# Side-chain changes in a minibinder against a coral SEA domain-containing protein

The target is a SEA domain-containing protein from the coral family Pocilloporidae, and the sequence used here may represent one domain of it. The binder is an 87-residue minibinder. All structures and binding effects described here are computed, and none has been measured.

Target sequence: MSLQQLLYSIWIVLQMQREIFGATDCPEFTRLGCFRDSMNPRPLPTILMTDRDPSMKEYSGVSIDWAEWNDFMTDLACRCAKKTKESRFKVFGLQFYGECWSGVNAENTYRQDGPSQECLTIDFLKCGPQDKYCVGEQNTNFVYMLNGIVYNLTLELTNTAYDDSLSTSHAAEFIALSADFEVGILQVYEGYTFFAGVTTLRYSPAPDGMTIVHFVLEFNTLDAHLSILTKALTFGTLGKFVSLSVATKLSQIACYEAPAPSICPIPCPSLCAPSCHTSCCQQYQYP

Starting binder sequence: REVKELKIKLSNGKEVDVTLVITPVEGFAIFIVATKEYSIPLKFEIDTEEKKIIKVSEPDDSPSMQEFKAEADEAVEKIKELVEELI

A model of the two together, with the target as the first chain:
Amino acid sequence: MSLQQLLYSIWIVLQMQREIFGATDCPEFTRLGCFRDSMNPRPLPTILMTDRDPSMKEYSGVSIDWAEWNDFMTDLACRCAKKTKESRFKVFGLQFYGECWSGVNAENTYRQDGPSQECLTIDFLKCGPQDKYCVGEQNTNFVYMLNGIVYNLTLELTNTAYDDSLSTSHAAEFIALSADFEVGILQVYEGYTFFAGVTTLRYSPAPDGMTIVHFVLEFNTLDAHLSILTKALTFGTLGKFVSLSVATKLSQIACYEAPAPSICPIPCPSLCAPSCHTSCCQQYQYP
Amino acid sequence: REVKELKIKLSNGKEVDVTLVITPVEGFAIFIVATKEYSIPLKFEIDTEEKKIIKVSEPDDSPSMQEFKAEADEAVEKIKELVEELI
């Protein structure tokens, strides 16, 4: 990475962090939908907080304010989002007017018992697609995902010659190179709990005949952590791809909040989770 | 929306404070009835033209509530009677 590319990457991270810090005290989140909880097993198995039952150790010290439900439910959502972030989970559910549920694997399990219509919004009206805040009734989670940051990036792998076998995502060479690359990224982010993942999208030839990897980094928070990768690349360390020239070739195509700004008109399909992009959701919608 | 604070009396003489929240909608209403003692929010859907209860939610049957089941069941029946008197 050239000094100019490094300074640009650092500047982008600082701008993203500045915008995030200036927003609110509450973590930002996006609705995933209304889902049943069979309790056998629970889709979101970890109770983080309850406003319902003072005898539970998870009791918040806050009682449900039935008279001021509209303000109460938005406060409940925010408090649950804070607990979810503190516990380093991605997804939370609001259940039974005052319970906050989550879990380490909740982003993969929240829909397992199927969709429900038993969620309420302001004035205890039935939750509709346009309502930002909803809460599940008994045995029902209204589920949210914490907003994160997604980087769409390219990096030249200066010790990897491009070959046409890399143009097809099902090819053995594509799969093997992607595994090696993703291991390198995972090693850079080892111990950073807000790192959500890396996805290899495709490869392309560089002008010098080497390989450009197109990939996505995801983070479970608006606190962007791209600087961790840029630092590792500055020292020329990325798994099997040890080289200072690797550090000088990182480029950022896009940076956006995740899930992408979209209105999914149905509960987010499993193949579209956790990002729930409009283009993905539309493939499963029947007009 | 309208909020009422009411009391019901159980057969053992115990008084239970009830919070009733009424949300009118064209042609029907939503009643939320909650107590502090039994962790029972009951949701009623009311046909305001015919003055009938259309639907009532199930009471809390969690294991923690089984210790108080007899009192909770009586409270639920008294709450249903109260709602029928109010509509």

The site on the target consists mostly of loops, with Leu120, Phe124 and Leu125 contributed by strands. It combines an aromatic surface (Trp66, Phe96, Tyr97 and Phe124) with charged residues such as Arg52, Asp53, Asp123 and Glu137. Each mutant is made from, and compared with, the best design so far. That design, called the reference, is initially the starting binder.

## I32W

I32W is predicted to underperform the reference by a wide margin. Binder Ile32, in strand 3, rests against target Trp66 and Phe124. Tryptophan keeps Phe124 and reaches Tyr97 and Leu120, while binder Thr19 picks up target Ala67, but the contact from position 32 to Trp66 is lost. The large, rigid ring probably cannot settle into the space that isoleucine fills.

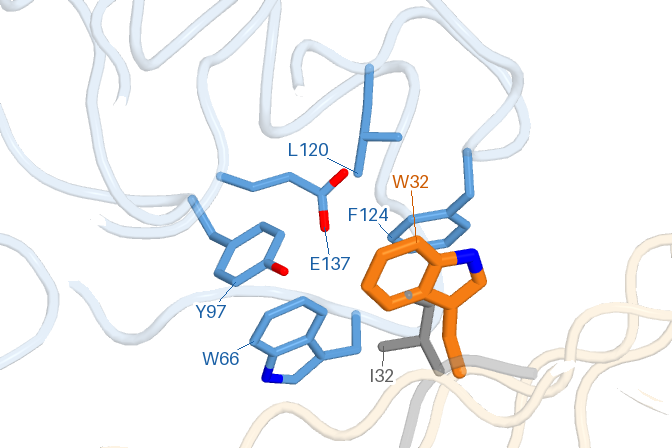
The I32W change near target Trp66, Tyr97, Leu120 and Phe124, with the old side chain in gray, the new one in orange and the target's residues in blue. The close-ups each come from a single predicted structure, whose polar contacts are dashed; the description keeps to bonds found in a majority of the models.

## I30M

The I30M mutant is expected to leave the binder far less able to bind the target. Binder Ile30, also in strand 3, lies against target Phe124 and Leu125, whereas methionine finds no stable partner. The binder shifts, its Thr23 losing target Asp123 and its Ile32 losing Phe124. Both side chains are hydrophobic, so the branched, less flexible shape of isoleucine seems to be what matters.

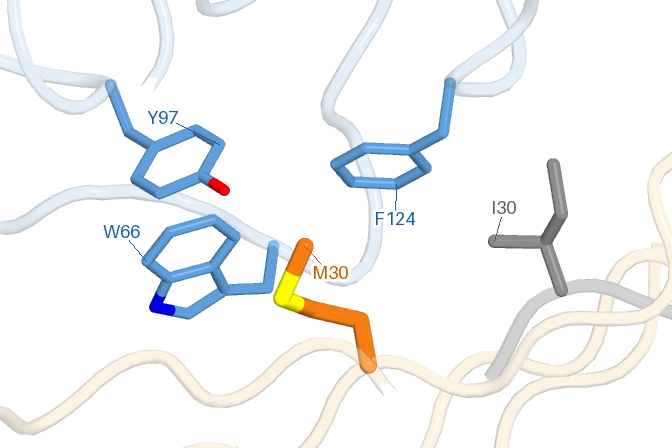
The I30M change near target Trp66, Tyr97 and Phe124, with the old binder superimposed on the new pose.

## V21Q

Against the target, the V21Q mutant is predicted to perform far worse than the reference. Binder Val21, in strand 2, touches target Trp66 and Phe124. With glutamine, the complex cannot be modelled reliably, so no new contacts can be assigned. A longer, polar side chain is plausibly a poor partner for these rings, since burying an amide costs hydrogen bonds to water.

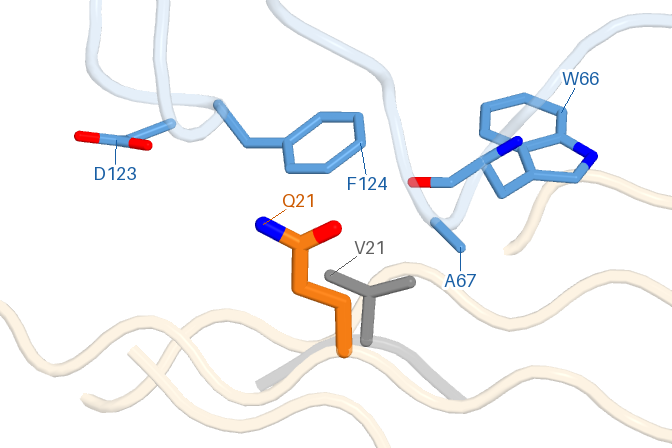
The V21Q change with target Trp66, Ala67, Asp123 and Phe124.

## V21R and S64G

Together, V21R and S64G severely hurt predicted binding. Binder Arg21 keeps target Phe124, forms a salt bridge with Asp123 and hydrogen-bonds to the backbone of Ala67, but gives up Trp66. Binder Arg1 loses its own bond to that backbone. In helix 1, where binder Ser64 only grazed target Asp53, glycine makes a backbone hydrogen bond to it, and binder Ser62 gains one to target Arg52. The changes cannot be separated, although the glutamine result also suggests that position 21 needs a compact nonpolar residue.

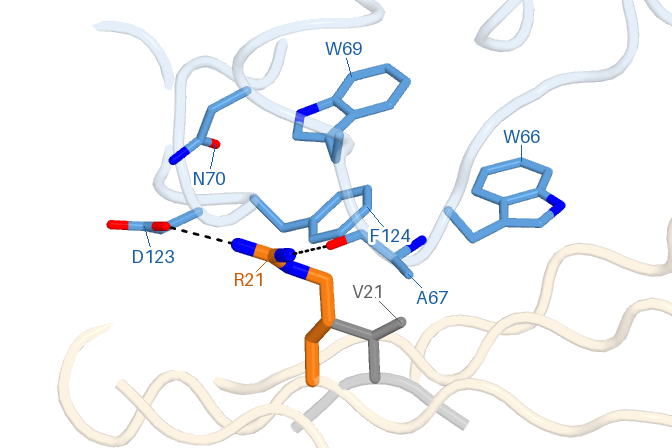
The V21R change with target Trp66, Ala67, Asp123 and Phe124.

## D61T

The D61T mutant behaves in the prediction as a badly compromised binder. Asp61, in a binder loop, makes only marginal contact with target Gln138, and threonine makes none that persists. Further away, binder Thr23 loses target Asp123 and binder Ile32 loses Phe124. The local contact cannot explain so large an effect; aspartate may help to shape the loop that positions the binder.

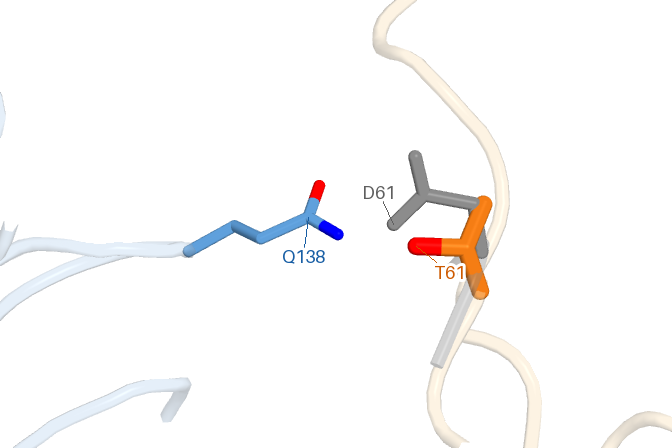
The D61T change beside target Gln138.

## E84K

E84K is predicted to outperform the reference. Position 84 lies in binder helix 2, and neither glutamate nor lysine engages the target. Elsewhere, binder Asp60 leaves target Arg52 and Phe96 for Gln138, to which it makes a backbone hydrogen bond. This exchange does not clearly explain the gain, which may reflect the binder's altered charge. The mutant becomes the reference.

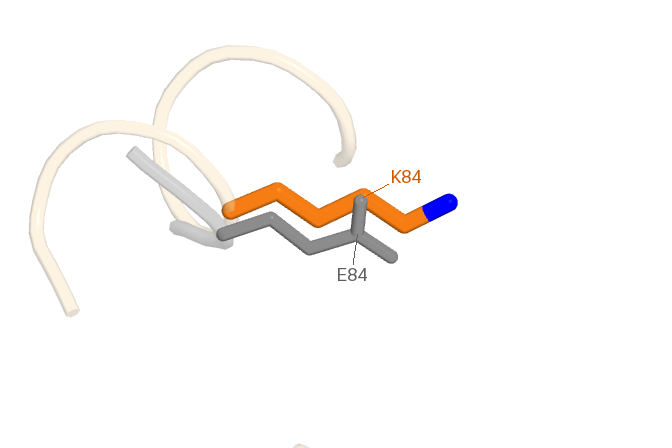
The E84K change, with no target residue close enough to be drawn.

## S39G

The S39G mutant is expected to be less able to bind the target than the reference. Ser39, in a binder loop, hydrogen-bonds to the backbone of target Arg52. Glycine merely brushes that residue, and binder Asp60 also loses its hydrogen bond to target Gln138. Because glycine frees the backbone, it may leave this loop less firmly placed against Arg52.

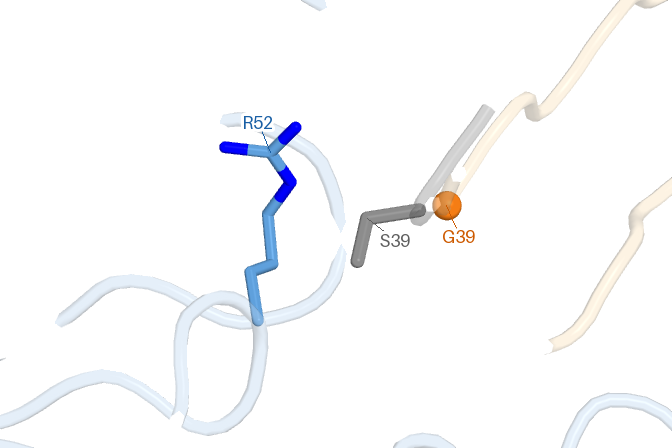
The S39G change beside target Arg52.

## A34F and E58T

The mutant combining A34F and E58T performs much worse than the reference in the model. Binder Ala34, in strand 3, already touches target Trp66, and phenylalanine adds no further partner. Threonine at loop position 58 loses the faint contact that glutamate made with target Gln138. Binder Ile30 also parts from target Leu125, and binder Asp60 no longer rests against Gln138. Crowding beside Trp66 is a plausible cause, but neither change is tested alone.

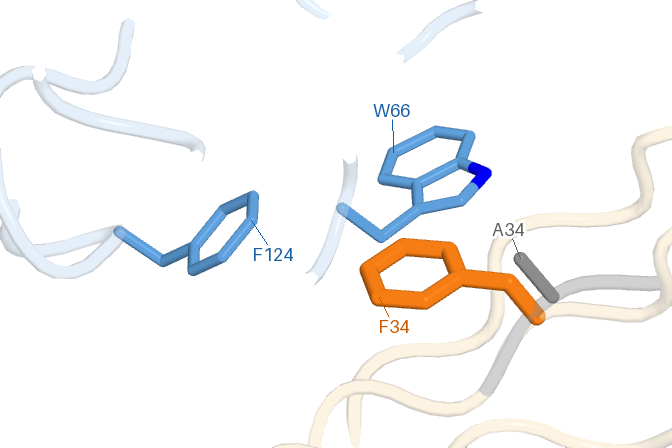
The A34F change with target Trp66 and Phe124.

## M65Y

The M65Y change is predicted to help binding. Position 65, in binder helix 1, has no lasting target contact as either residue. Binder Asp60 trades its hydrogen bond to target Gln138 for the earlier salt bridge with Arg52, while binder Arg1 and Lys43 settle against target Asp123 and Glu137, respectively. Arg1 loses its salt bridge with target Glu68, and binder Ile30 loses Leu125. These mixed shifts offer no clear explanation, though tyrosine may steady the binder itself. M65Y joins E84K in the reference.

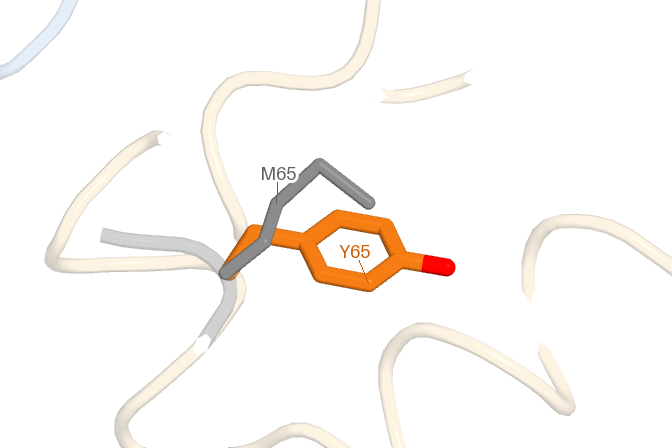
The M65Y change, with no target residue near enough to appear.

## E67Q

The E67Q mutant is modelled as a binder roughly equivalent to the reference. Neither side chain at this helix 1 position engages the target. Binder Arg1 regains target Glu68 and binder Ile30 regains Leu125, while Arg1 and binder Lys43 fit less closely against target Asp123 and Glu137. The charge at binder position 67 appears to matter little, and the change is not kept.

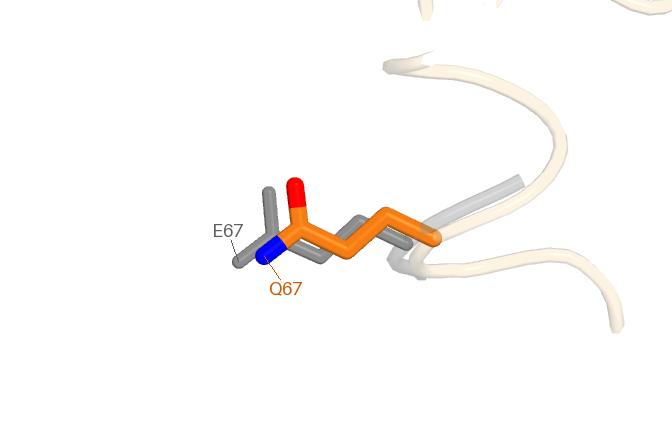
The E67Q change, with no target residue within drawing distance.

## K36R and P63N

K36R and P63N together are predicted to underperform the reference. Lys36, in a binder loop, lightly touches target Ser63, a contact that arginine does not sustain. In helix 1, binder Pro63 rests against target Met56; asparagine instead hydrogen-bonds to target Ser55 and, through the backbone, to Asp53. Binder Ser62 and Ser64, however, lose hydrogen bonds to Asp53. Proline's rigidity may hold these serines in place, although K36R could share the responsibility.

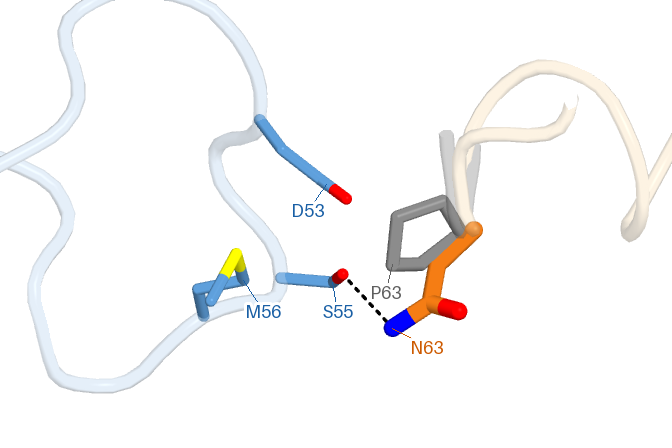
The P63N change with target Asp53, Ser55 and Met56.

## R1I and S64Y

The mutant carrying R1I and S64Y is expected to be much less able to bind the target. At the binder's N terminus, Arg1 forms a salt bridge with target Asp123 and a hydrogen bond to the backbone of Ala67; isoleucine only leans against Asp123 and Phe124. Tyrosine likewise replaces the hydrogen bonds between binder Ser64 and target Asp53 with packing against Asp53 and Pro54. The pose moves, separating binder Val21, Ser39 and Pro63 from target Trp66, Arg52 and Met56, respectively. Either change could be responsible, since each removes a polar anchor.

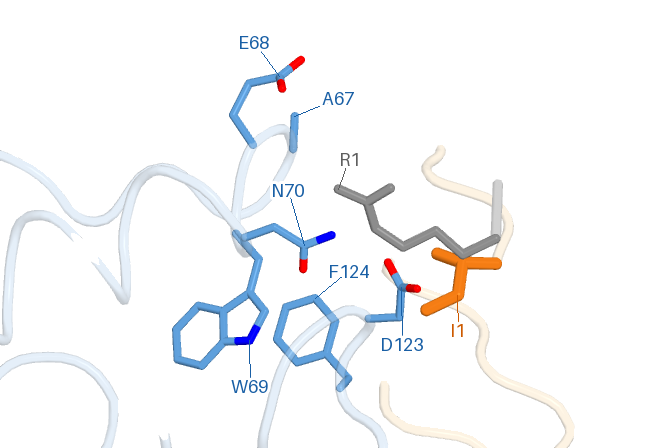
The R1I change with target Ala67, Glu68, Asp123 and Phe124.

## S64K

Against the target, the S64K mutant is predicted to fare far worse than the reference. Binder Ser64 hydrogen-bonds to target Asp53 through both backbone and side chain. Lysine retains only the backbone bond and, despite its charge, forms no salt bridge. Binder Ser62 also loses its bond to Asp53, and binder Arg1 sits less closely against target Asp123. A short hydroxyl side chain seems to suit this position, consistent with the poor showing of the paired mutants containing glycine or tyrosine here.

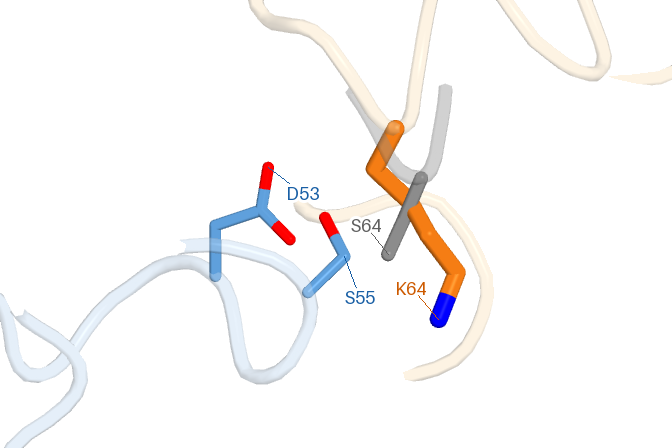
The S64K change with target Asp53 and Ser55.

## S39A and D60G

In combination, S39A and D60G help predicted binding. Like serine, binder Ala39 touches target Asp53 and hydrogen-bonds to Arg52, in this case through its own backbone. Glycine at loop position 60 gives up the salt bridge with Arg52 and only skims target Phe96 and Gln138. Meanwhile, binder Ile30, Lys43 and Ser62 gain packing against target Leu125, Leu120 and Asp53, respectively, although Lys43 fits less closely against Glu137.

Alanine may preserve a backbone restraint that glycine at position 39 lacks, while Gly60 may let its own loop relax. Neither change can be credited alone, and both enter the reference.

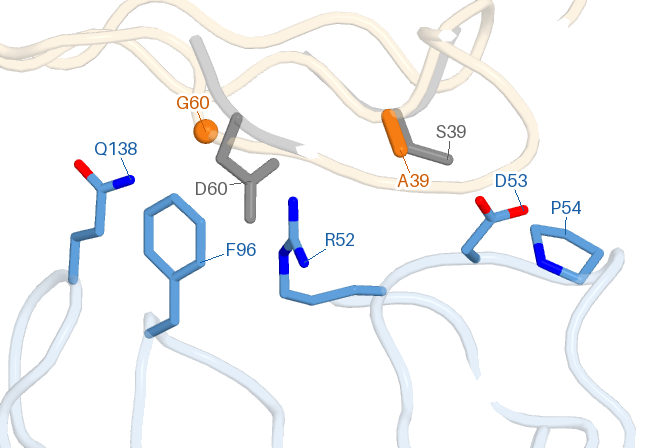
The S39A and D60G changes with target Arg52, Asp53, Phe96 and Gln138.

## I32S

The I32S mutant is computed to be a severely compromised binder. Binder Ile32 spans target Trp66 and Phe124, and with serine no dependable binding pose emerges. A small polar residue presumably leaves these rings poorly covered. Taken with the tryptophan mutant, this suggests that the position requires both hydrophobicity and moderate size.

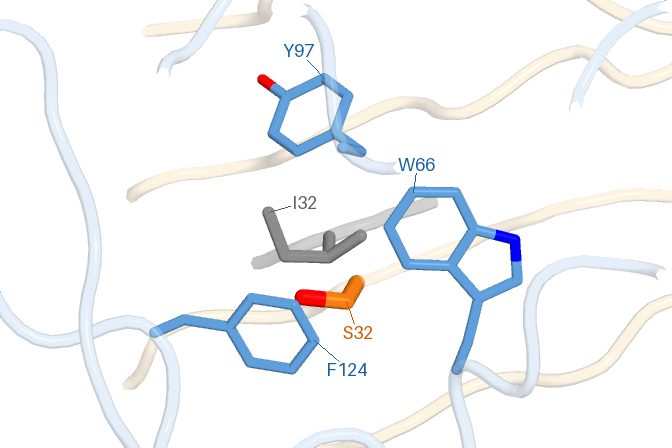
The I32S change with target Trp66, Tyr97 and Phe124.

## K36H

K36H is predicted to roughly match the reference. Histidine exchanges the glancing contact between binder Lys36 and target Ser63 for packing against target Ile64. This loop position probably lies too near the rim of the interface for the exchange to matter, and lysine is retained.

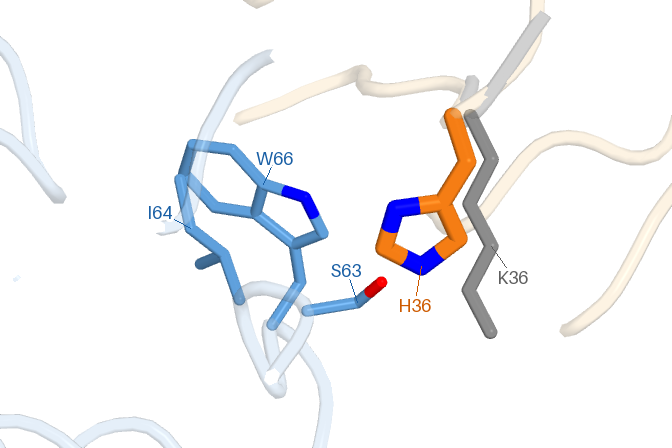
The K36H change with target Ser63, Ile64 and Trp66.

## K55R

The K55R mutant is expected to leave the binder about as able to bind the target as before. In the reference, binder Lys55 in strand 5 scarcely reaches target Glu118, whereas arginine forms a salt bridge with it. An exposed ion pair competes with water, which may explain why it adds so little. The change is not carried forward.

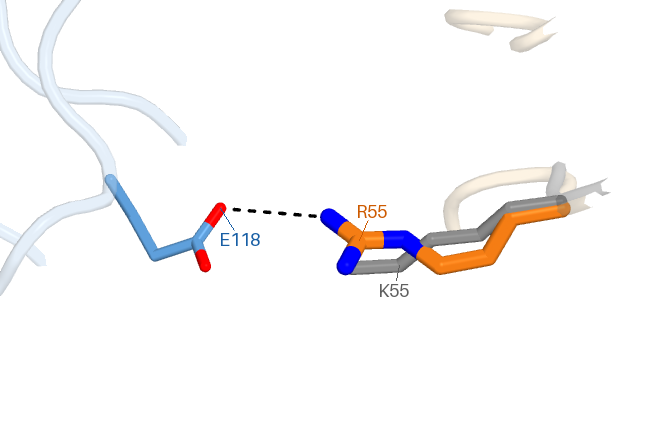
The K55R change beside target Glu118.

## The overall best design

The best design carries S39A, D60G, M65Y and E84K. Its interface is modelled with confidence, and it is predicted to bind far better than the starting binder.

Final binder sequence: REVKELKIKLSNGKEVDVTLVITPVEGFAIFIVATKEYAIPLKFEIDTEEKKIIKVSEPGDSPSYQEFKAEADEAVEKIKELVKELI

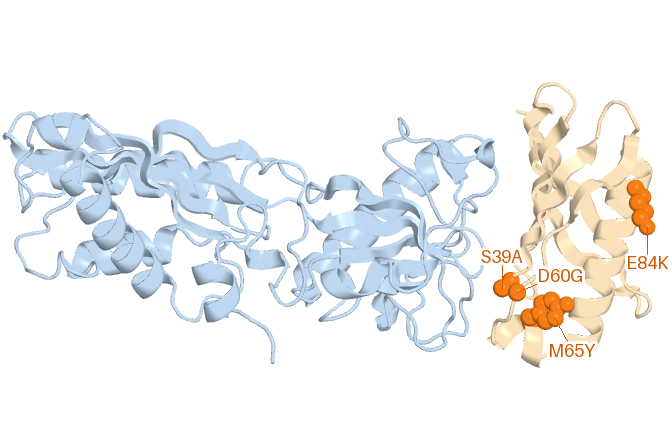
The whole final complex, with the target in pale blue, the binder in pale orange and the side chains that differ from the start as orange spheres.

## What the target wants from a binder

The predictions favor compact, branched hydrophobic residues over target Trp66, Phe124 and Leu125. Binder Val21, Ile30 and Ile32 carry this surface, supported by Ala34 and Pro41. They disfavor polar side chains at positions 21 and 32, a bulky ring at 32 and methionine at 30. A ring at 34 is also suspect, though tested only in a pair.

Around this center, the favored designs keep binder Arg1 and Thr23 against target Asp123, and binder Lys43 paired with target Glu137. Binder Ser62 and Ser64 hydrogen-bond to target Asp53, with binder Pro63 against target Met56. Long or bulky residues at position 64 are best avoided, and binder Asp61 is worth keeping despite its minimal contact. Position 39 favors a small residue other than glycine, with alanine doing well alongside Gly60.

Finally, the predictions favor binder Tyr65 and Lys84, although neither holds a contact with the target. They give little reward for added contacts at positions 36 and 55, and favor preserving the central fit over extending the rim.